# Designing an antibody against the FDX-ACB domain of mitochondrial phenylalanine-tRNA ligase

The target is the FDX-ACB domain of human mitochondrial phenylalanine-tRNA ligase. Its site is a largely helical surface, bordered by loops, that mixes hydrophobic, polar and acidic side chains.

Target sequence: SKYPAVINDISFWLPSENYAENDFYDLVRTIGGDLVEKVDLIDKFVHPKTHKTSHCYRITYRHMERTLSQREVRHIHQALQEAAVQLLGVEGR

Starting antibody Fv: VH: QVQLVQSGAEVKKPGASVKVSCKAFGYIFTRYSLHWVRQAPGQGLEWVGWIRPGTGSTRYAQKFQGRVTMTRDTSISTAYMELSRLRSDDTAVYYCARVSRRTLLGLDSWGQGTMVTVSS VL: DIQMTQSPSSVSASVGDRVTIACQASQYIQTLLNWYQQRPGKAPQLLIYKASSLHSGVPSRFSGSGSGTDFTLTINSLQPEDFATYYCQQVLLSPSTFGGGTKLEIK

Computed backbone of the complex, before any changes:
Amino acid sequence: SKYPAVINDISFWLPSENYAENDFYDLVRTIGGDLVEKVDLIDKFVHPKTHKTSHCYRITYRHMERTLSQREVRHIHQALQEAAVQLLGVEGR
Amino acid sequence: QVQLVQSGAEVKKPGASVKVSCKAFGYIFTRYSLHWVRQAPGQGLEWVGWIRPGTGSTRYAQKFQGRVTMTRDTSISTAYMELSRLRSDDTAVYYCARVSRRTLLGLDSWGQGTMVTVSS
Amino acid sequence: DIQMTQSPSSVSASVGDRVTIACQASQYIQTLLNWYQQRPGKAPQLLIYKASSLHSGVPSRFSGSGSGTDFTLTINSLQPEDFATYYCQQVLLSPSTFGGGTKLEIK
């Protein structure tokens, strides 16, 4: 696509059990649909004292036919953040 | 298979509080968020908020912020919604309902509803 | 908040008719729209999620379409059990909001 990308990161603490990266990728595809070009896991961190694991994902939003507005990307990204907490049990960071 | 069973009808006076329970059967309670939705007599559906029982995380509609508290007891697979400082326009049937990843944020199983009547 | 406007508020139709119910969002919601059926005295039941996906056990005479701000629910070959009120719901932004409902009455 020749239209510009909008890049947004999402970071969260994983639940103590039952988290799989593919569940997050599936959620991003479901909420973002055709607006998501790719999702990259860009950081993993294990807290040395609590042993909680944090992941950071970078989401590249791009449309094949038009330029995305900041508002629509912000809304999709916010929906994704809330859905991850609600459906996957993550804790926002 | 999935079943949500709510507590019985309540009659309250203005200014009181009510706590409605929702007991879950047939699925792993901690893996799915539960939503609360109310319906005043003869009116449409109004979203109140959600709780994720595994973490206790909640989100409330702004209209109810400060008056609603959603909690759960995972040992008995039961969620609760407490609404304080009741007014007559809080009279409604209160439903709990589950979402799952398959239906994204669709409310795919509903409790039978709990009628809360607020009258002086 | 995202306002959801349903039309019509009520409709009368005969068994066998095709009925279309519209739902309009006040801003872009992509396809994050659900449809529910509520029979008198009963809890709502999920019919359609993500604008067009049929929930398990829902008859194929129900279909949904739309994206962005304009959505429709279509019931082909209306049956007596379809007498109910229908609600749309947006699930993009908190607070999640429902349309005002469309009451389907059988002539």

All structures and outcomes here are computed predictions, not laboratory measurements. Antibody residues are marked heavy or light and numbered sequentially along each chain; unmarked residues belong to the target. Each mutant is compared with the baseline, the best design so far.

1. Heavy Arg52 to Val changes a CDR-H2 residue that touches Gly89 and hydrogen-bonds to the Gln86 backbone; heavy Leu104 to Phe changes a CDR-H3 contact with Thr30. With both, the antibody is predicted to bind more readily and becomes the baseline. The valine meets Val85 and Gln86, while the ring spans Leu27, Thr30, Ile31 and Leu87. Broader hydrophobic packing probably helps, though neither substitution is tested alone.

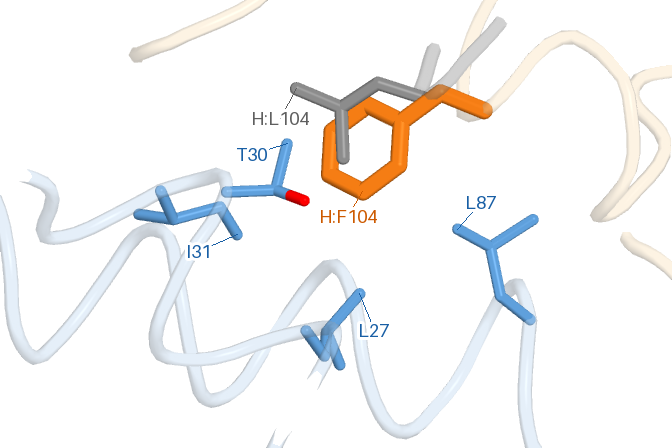
Heavy Leu104 to Phe, old side chain gray and new orange, with target Leu27, Thr30, Ile31 and Leu87 in blue. These views use one predicted model apiece and draw its polar contacts as dashes; the discussion ignores those that don't recur across predictions.

2. Heavy Ser100 to Thr alters a CDR-H3 residue that grazes Leu87. Grafting it onto the baseline leaves the predicted grip unchanged, so it is dropped. Threonine also only grazes Leu87, its extra methyl apparently finding little to do.

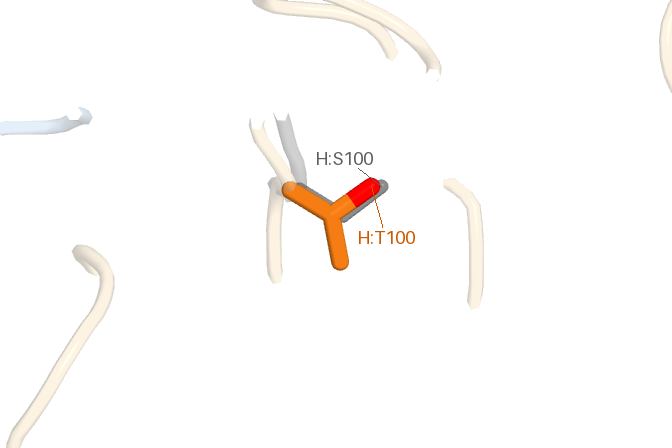
Heavy Ser100 to Thr, with no target residue close enough to draw.

3. This mutant combines heavy Ser33 to Ala, Ser57 to Lys and Arg101 to Lys. The old residues respectively hydrogen-bond to Gln86, brush Val85, and form a salt bridge with Asp23 while touching Leu88. The modelled complex stays about as strong, and the baseline stands. Alanine loses the side-chain bond, heavy Lys57 scarcely reaches Val85, and heavy Lys101 keeps the bridge, suggesting either positive residue serves.

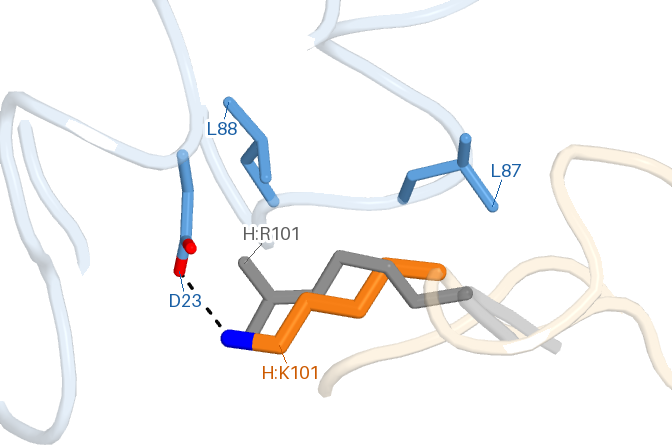
Heavy Arg101 to Lys beside Asp23, Leu87 and Leu88.

4. Heavy Ser33 to Ala now comes alone, at a CDR-H1 position that bonds to Gln86 through both backbone and hydroxyl. In the prediction, this mutant seems to bind about as strongly as the baseline, and it is not kept. Alanine retains the backbone bond and packing, so the hydroxyl looks dispensable.

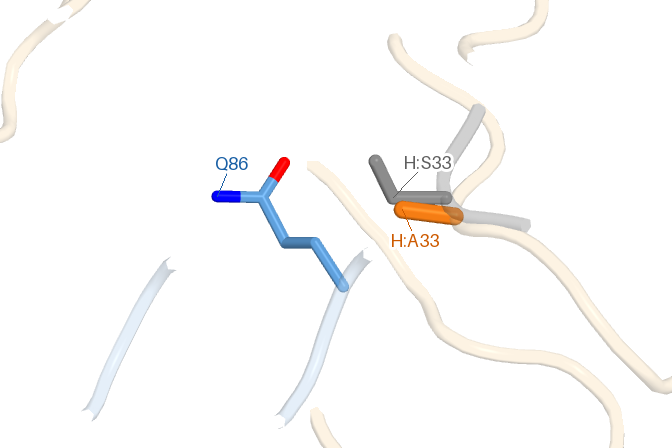
Heavy Ser33 to Ala beside Gln86.

5. Heavy Ser33 to Ala, at Gln86, joins light Leu92 to Phe, a CDR-L3 contact with Ile76. The computed grip is no tighter or looser, and the baseline stays. The ring rests on Ile76 as leucine does, apparently an even hydrophobic exchange.

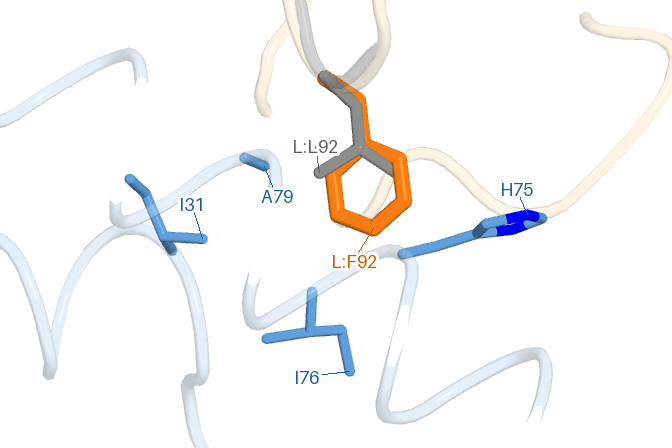
Light Leu92 to Phe among Ile31, His75, Ile76 and Ala79.

6. Heavy Tyr32 to His and Ser100 to Thr, both at residues skimming Leu87, accompany heavy Arg101 to Lys at Asp23 and light Leu92 to Phe at Ile76. Incorporating them is not expected to alter affinity, and none is retained. Histidine makes no lasting contact, but the salt bridge and Ile76 packing persist, which may explain the tolerance.

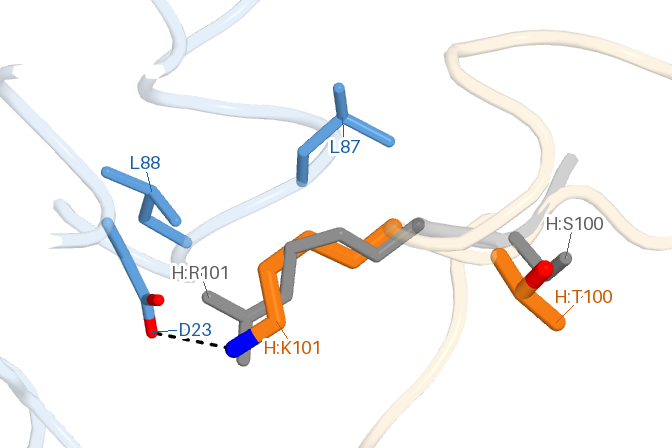
Heavy Arg101 to Lys and Ser100 to Thr near Asp23, Leu87 and Leu88.

7. Heavy Ser33 to Thr and light Gln30 to Leu replace hydrogen-bond partners of Gln86 and the Ile31 backbone, respectively. The antibody is predicted to bind slightly less readily, so both are discarded. Threonine still bonds to Gln86, but the backbone-to-backbone link goes; leucine trades its bond for packing on Ile31 and Ile76. Either loss could be responsible.

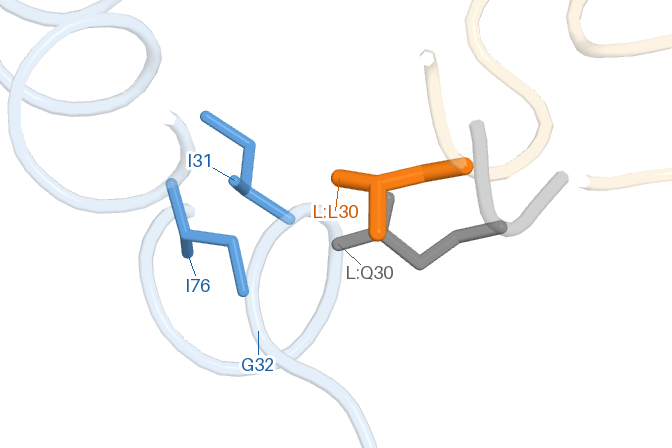
Light Gln30 to Leu near Ile31, Gly32 and Ile76.

8. Heavy His35 to Thr, Thr55 to Leu and Arg101 to Tyr replace a Gln86 hydrogen-bond partner, a residue without stable contact, and the Asp23 salt-bridge partner. Grafting them on slightly loosens the predicted grip, and the baseline stands. Threonine hardly reaches Gln86, leucine meets Glu91, and tyrosine bonds to the Asp23 backbone. The new contacts may not quite repay the lost polar ones.

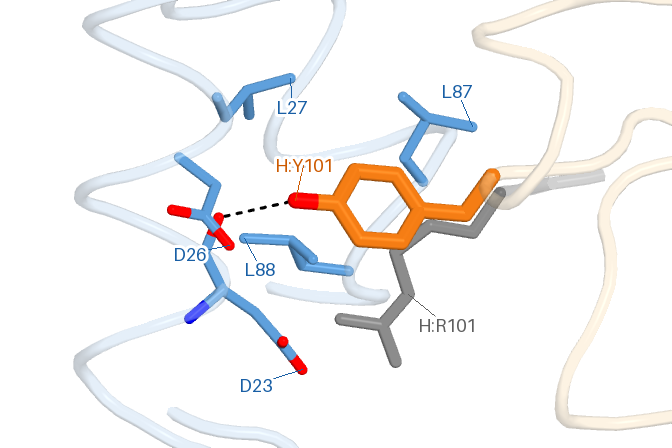
Heavy Arg101 to Tyr among Asp23, Asp26, Leu27, Leu87 and Leu88.

9. Heavy Ser33 to Leu and His35 to Gln alter Gln86 partners, heavy Arg59 to His the Glu82 salt-bridge partner, and light Gln30 to Arg an Ile31 backbone partner. Owing to this set, the modelled complex weakens greatly, and the mutant is dropped. Although the new glutamine and arginine make hydrogen bonds, the pose shifts, and the Glu82 and Asp23 bridges and Gln86 backbone bond disappear. Crowding by leucine and the lost charge are plausible causes.

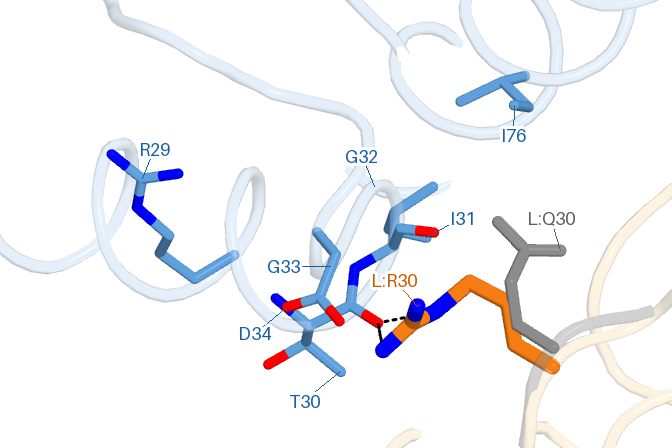
Light Gln30 to Arg near Thr30, Ile31, Gly32 and Ile76.

10. Heavy Arg101 to Lys, at Asp23, comes with heavy Leu105 to Val, against Gln86 and Leu87; light Leu32 to Ser, against Ile31; and light Ser94 to Tyr, just reaching Glu82. Incorporating them is predicted to reduce affinity sharply, so the baseline stays. Lysine keeps the bridge and tyrosine bonds to Gln86, but valine loses Gln86, serine loses Ile31, and heavy Phe104 leaves Leu87. Thinner packing or the tyrosine's bulk may be to blame.

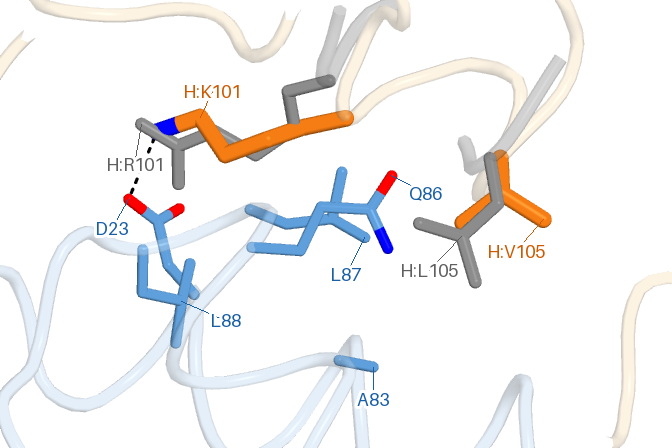
Heavy Arg101 to Lys and Leu105 to Val near Asp23, Ala83, Gln86 and Leu87.

11. Heavy Arg31 to Thr changes a CDR-H1 residue lying against Asn18. The predicted grip is much as before, and the substitution is not kept. Threonine merely brushes Gln86, suggesting the Asn18 contact contributes little.

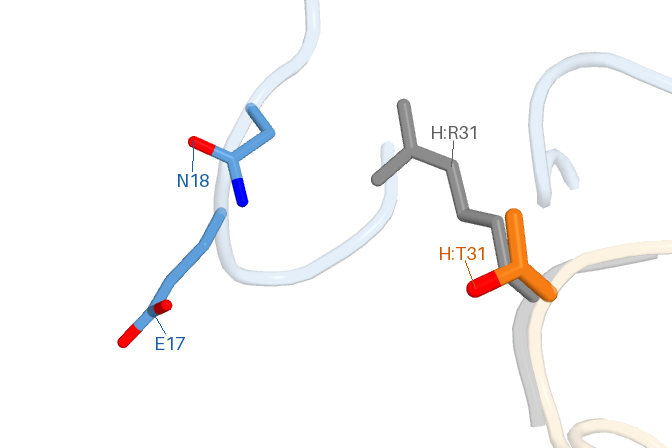
Heavy Arg31 to Thr near Glu17 and Asn18.

12. Heavy Ser33 to Val, His35 to Thr and Trp50 to Leu all alter Gln86 contacts, the tryptophan also covering Val85; light Leu93 to His alters a His75 contact. Together they are expected to reduce affinity greatly, and all are discarded. The pose shifts, the replaced residues' hydrogen bonds to Gln86 vanish along with Val85 packing, and the new histidine only skims Glu82. The fit around Gln86 probably helps hold the antibody in place.

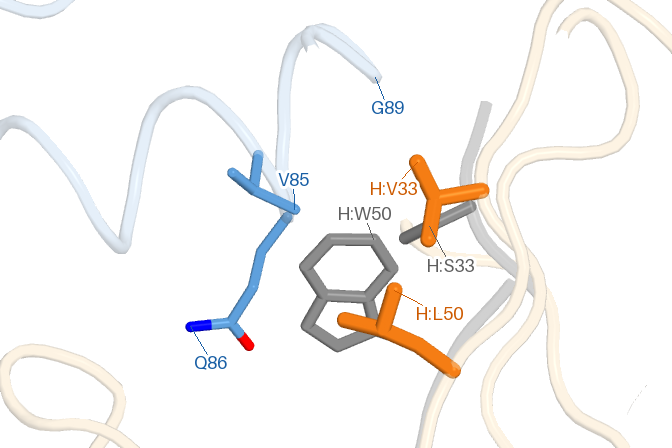
Heavy Trp50 to Leu and Ser33 to Val near Val85, Gln86 and Gly89, with the old antibody laid onto the new pose.

13. Heavy Tyr32 to Val replaces a faint contact with Gln86 and Leu87, and heavy Trp50 to Asn the ring over Val85 and Gln86. The antibody is now predicted to bind less readily, and the baseline stands. Valine meets Leu87 and asparagine bonds to Gln86, but a small amide likely cannot replace tryptophan's broad surface.

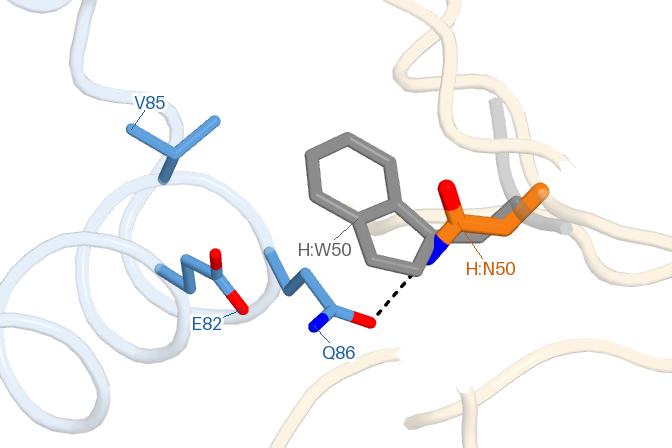
Heavy Trp50 to Asn near Glu82, Val85 and Gln86.

14. Heavy Ser33 to Ala and Arg101 to Lys, at Gln86 and Asp23, join light Leu32 to Val and Leu92 to Phe, at Ile31 and Ile76. Grafting them on improves the predicted grip, and all four enter the baseline. The backbone bond and salt bridge survive, valine eases off Ile31, and both light Phe92 and Leu93 gain Ala79. Only the valine is previously untried; it may let CDR-L3 settle closer, but its effect is not isolated.

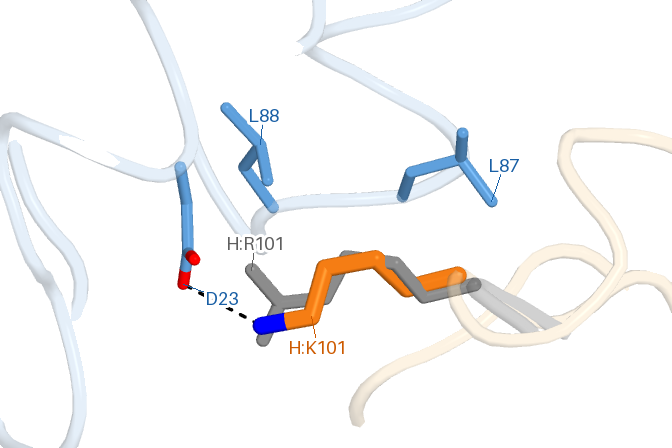
Heavy Arg101 to Lys with Asp23, Leu87 and Leu88.

15. Heavy Tyr32 to His and Val52 to Phe change residues now resting on Leu87 and Val85, respectively. The modelled complex holds as before, and neither is retained. Histidine loses contact while phenylalanine reaches Gln86 and Gly89, so gains and losses may cancel.

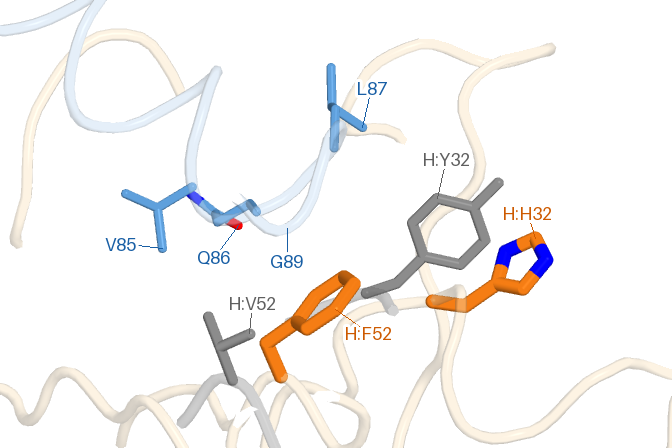
Heavy Val52 to Phe and Tyr32 to His near Val85, Gln86, Leu87 and Gly89.

16. Heavy Ser57 to Lys and light Thr31 to Ile replace residues grazing Val85 and Thr30, while light Val91 to Thr replaces one without stable contact. This mutant seems, by prediction, to bind slightly more strongly, and becomes the baseline. Lysine now packs against Val85 and isoleucine against Thr30; light Thr91 stays out of contact. Longer reach may help, though the same lysine appears in mutant 3 without a gain.

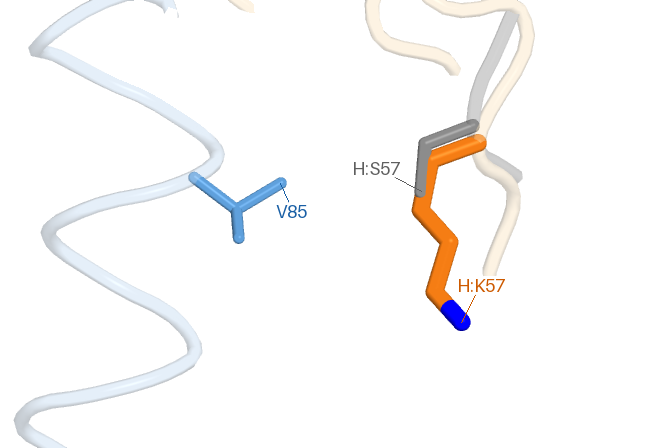
Heavy Ser57 to Lys beside Val85.

17. Heavy Lys57 to Ile changes that CDR-H2 contact with Val85 again. The computed grip is tighter, and isoleucine joins the baseline. It touches both Val85 and Glu91, while light Tyr28 gains contacts with His75. Compact hydrophobic packing apparently suits this spot better than a flexible positive charge, despite the nearby acid.

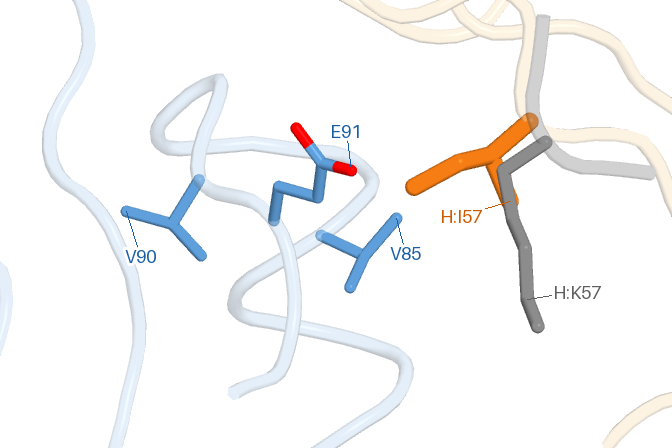
Heavy Lys57 to Ile near Val85, Val90 and Glu91.

18. Heavy Ile57 to Ser, Val99 to Ile and Lys101 to Leu alter, in turn, packing on Val85 and Glu91, packing on Leu87, and the Asp23 bridge. Incorporating them is not expected to alter affinity, so the baseline stays. Serine hardly reaches Val85, heavy Ile99 adds Gln86, and leucine exchanges the bridge for Leu88. New CDR-H3 packing may offset the losses.

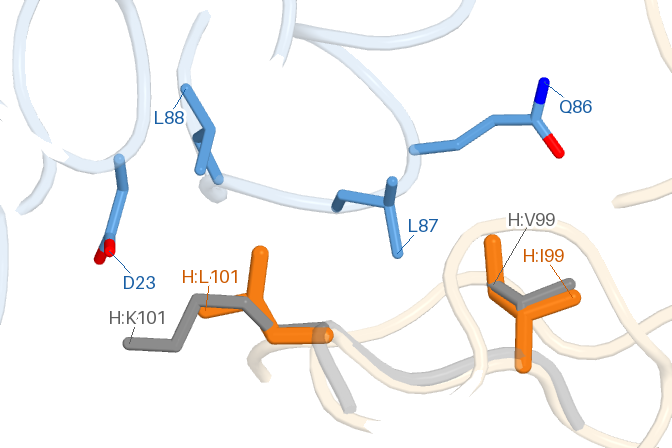
Heavy Lys101 to Leu and Val99 to Ile near Asp23, Gln86, Leu87 and Leu88.

The best design is mutant 17, predicted to bind far better than the start, with a confidently modelled interface. It carries heavy Ala33, Val52, Ile57, Lys101 and Phe104, and light Ile31, Val32, Thr91 and Phe92.

Final sequence: VH: QVQLVQSGAEVKKPGASVKVSCKAFGYIFTRYALHWVRQAPGQGLEWVGWIVPGTGITRYAQKFQGRVTMTRDTSISTAYMELSRLRSDDTAVYYCARVSKRTFLGLDSWGQGTMVTVSS VL: DIQMTQSPSSVSASVGDRVTIACQASQYIQIVLNWYQQRPGKAPQLLIYKASSLHSGVPSRFSGSGSGTDFTLTINSLQPEDFATYYCQQTFLSPSTFGGGTKLEIK

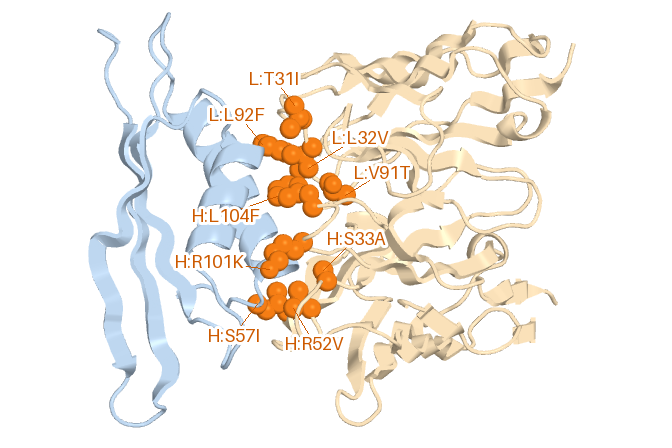
The final complex, target pale blue and antibody pale orange, with side chains that differ from the start as orange spheres.

The predictions favor hydrophobic coverage around a hydrogen-bonded Gln86. That means a small residue at heavy 33, a hydrogen-bonding one such as heavy His35, and the broad ring of heavy Trp50, with aliphatic heavy Val52 and Ile57 against Val85. Heavy Phe104 and Leu105 cover the patch around Leu87, and light Phe92 and Leu93 the helix from His75 to Ala79. Positive residues at heavy 59 and 101 pair with Glu82 and Asp23, although the latter bridge appears replaceable. Among the gains, only that of heavy Ile57 is isolated.

The predictions disfavor combinations that enlarge heavy 33, shorten heavy 35, remove the heavy Trp50 ring or heavy Arg59 charge, or trim heavy Leu105 while making light 32 polar. Each of these warnings rests on mutants with several substitutions, so the individual costs remain uncertain.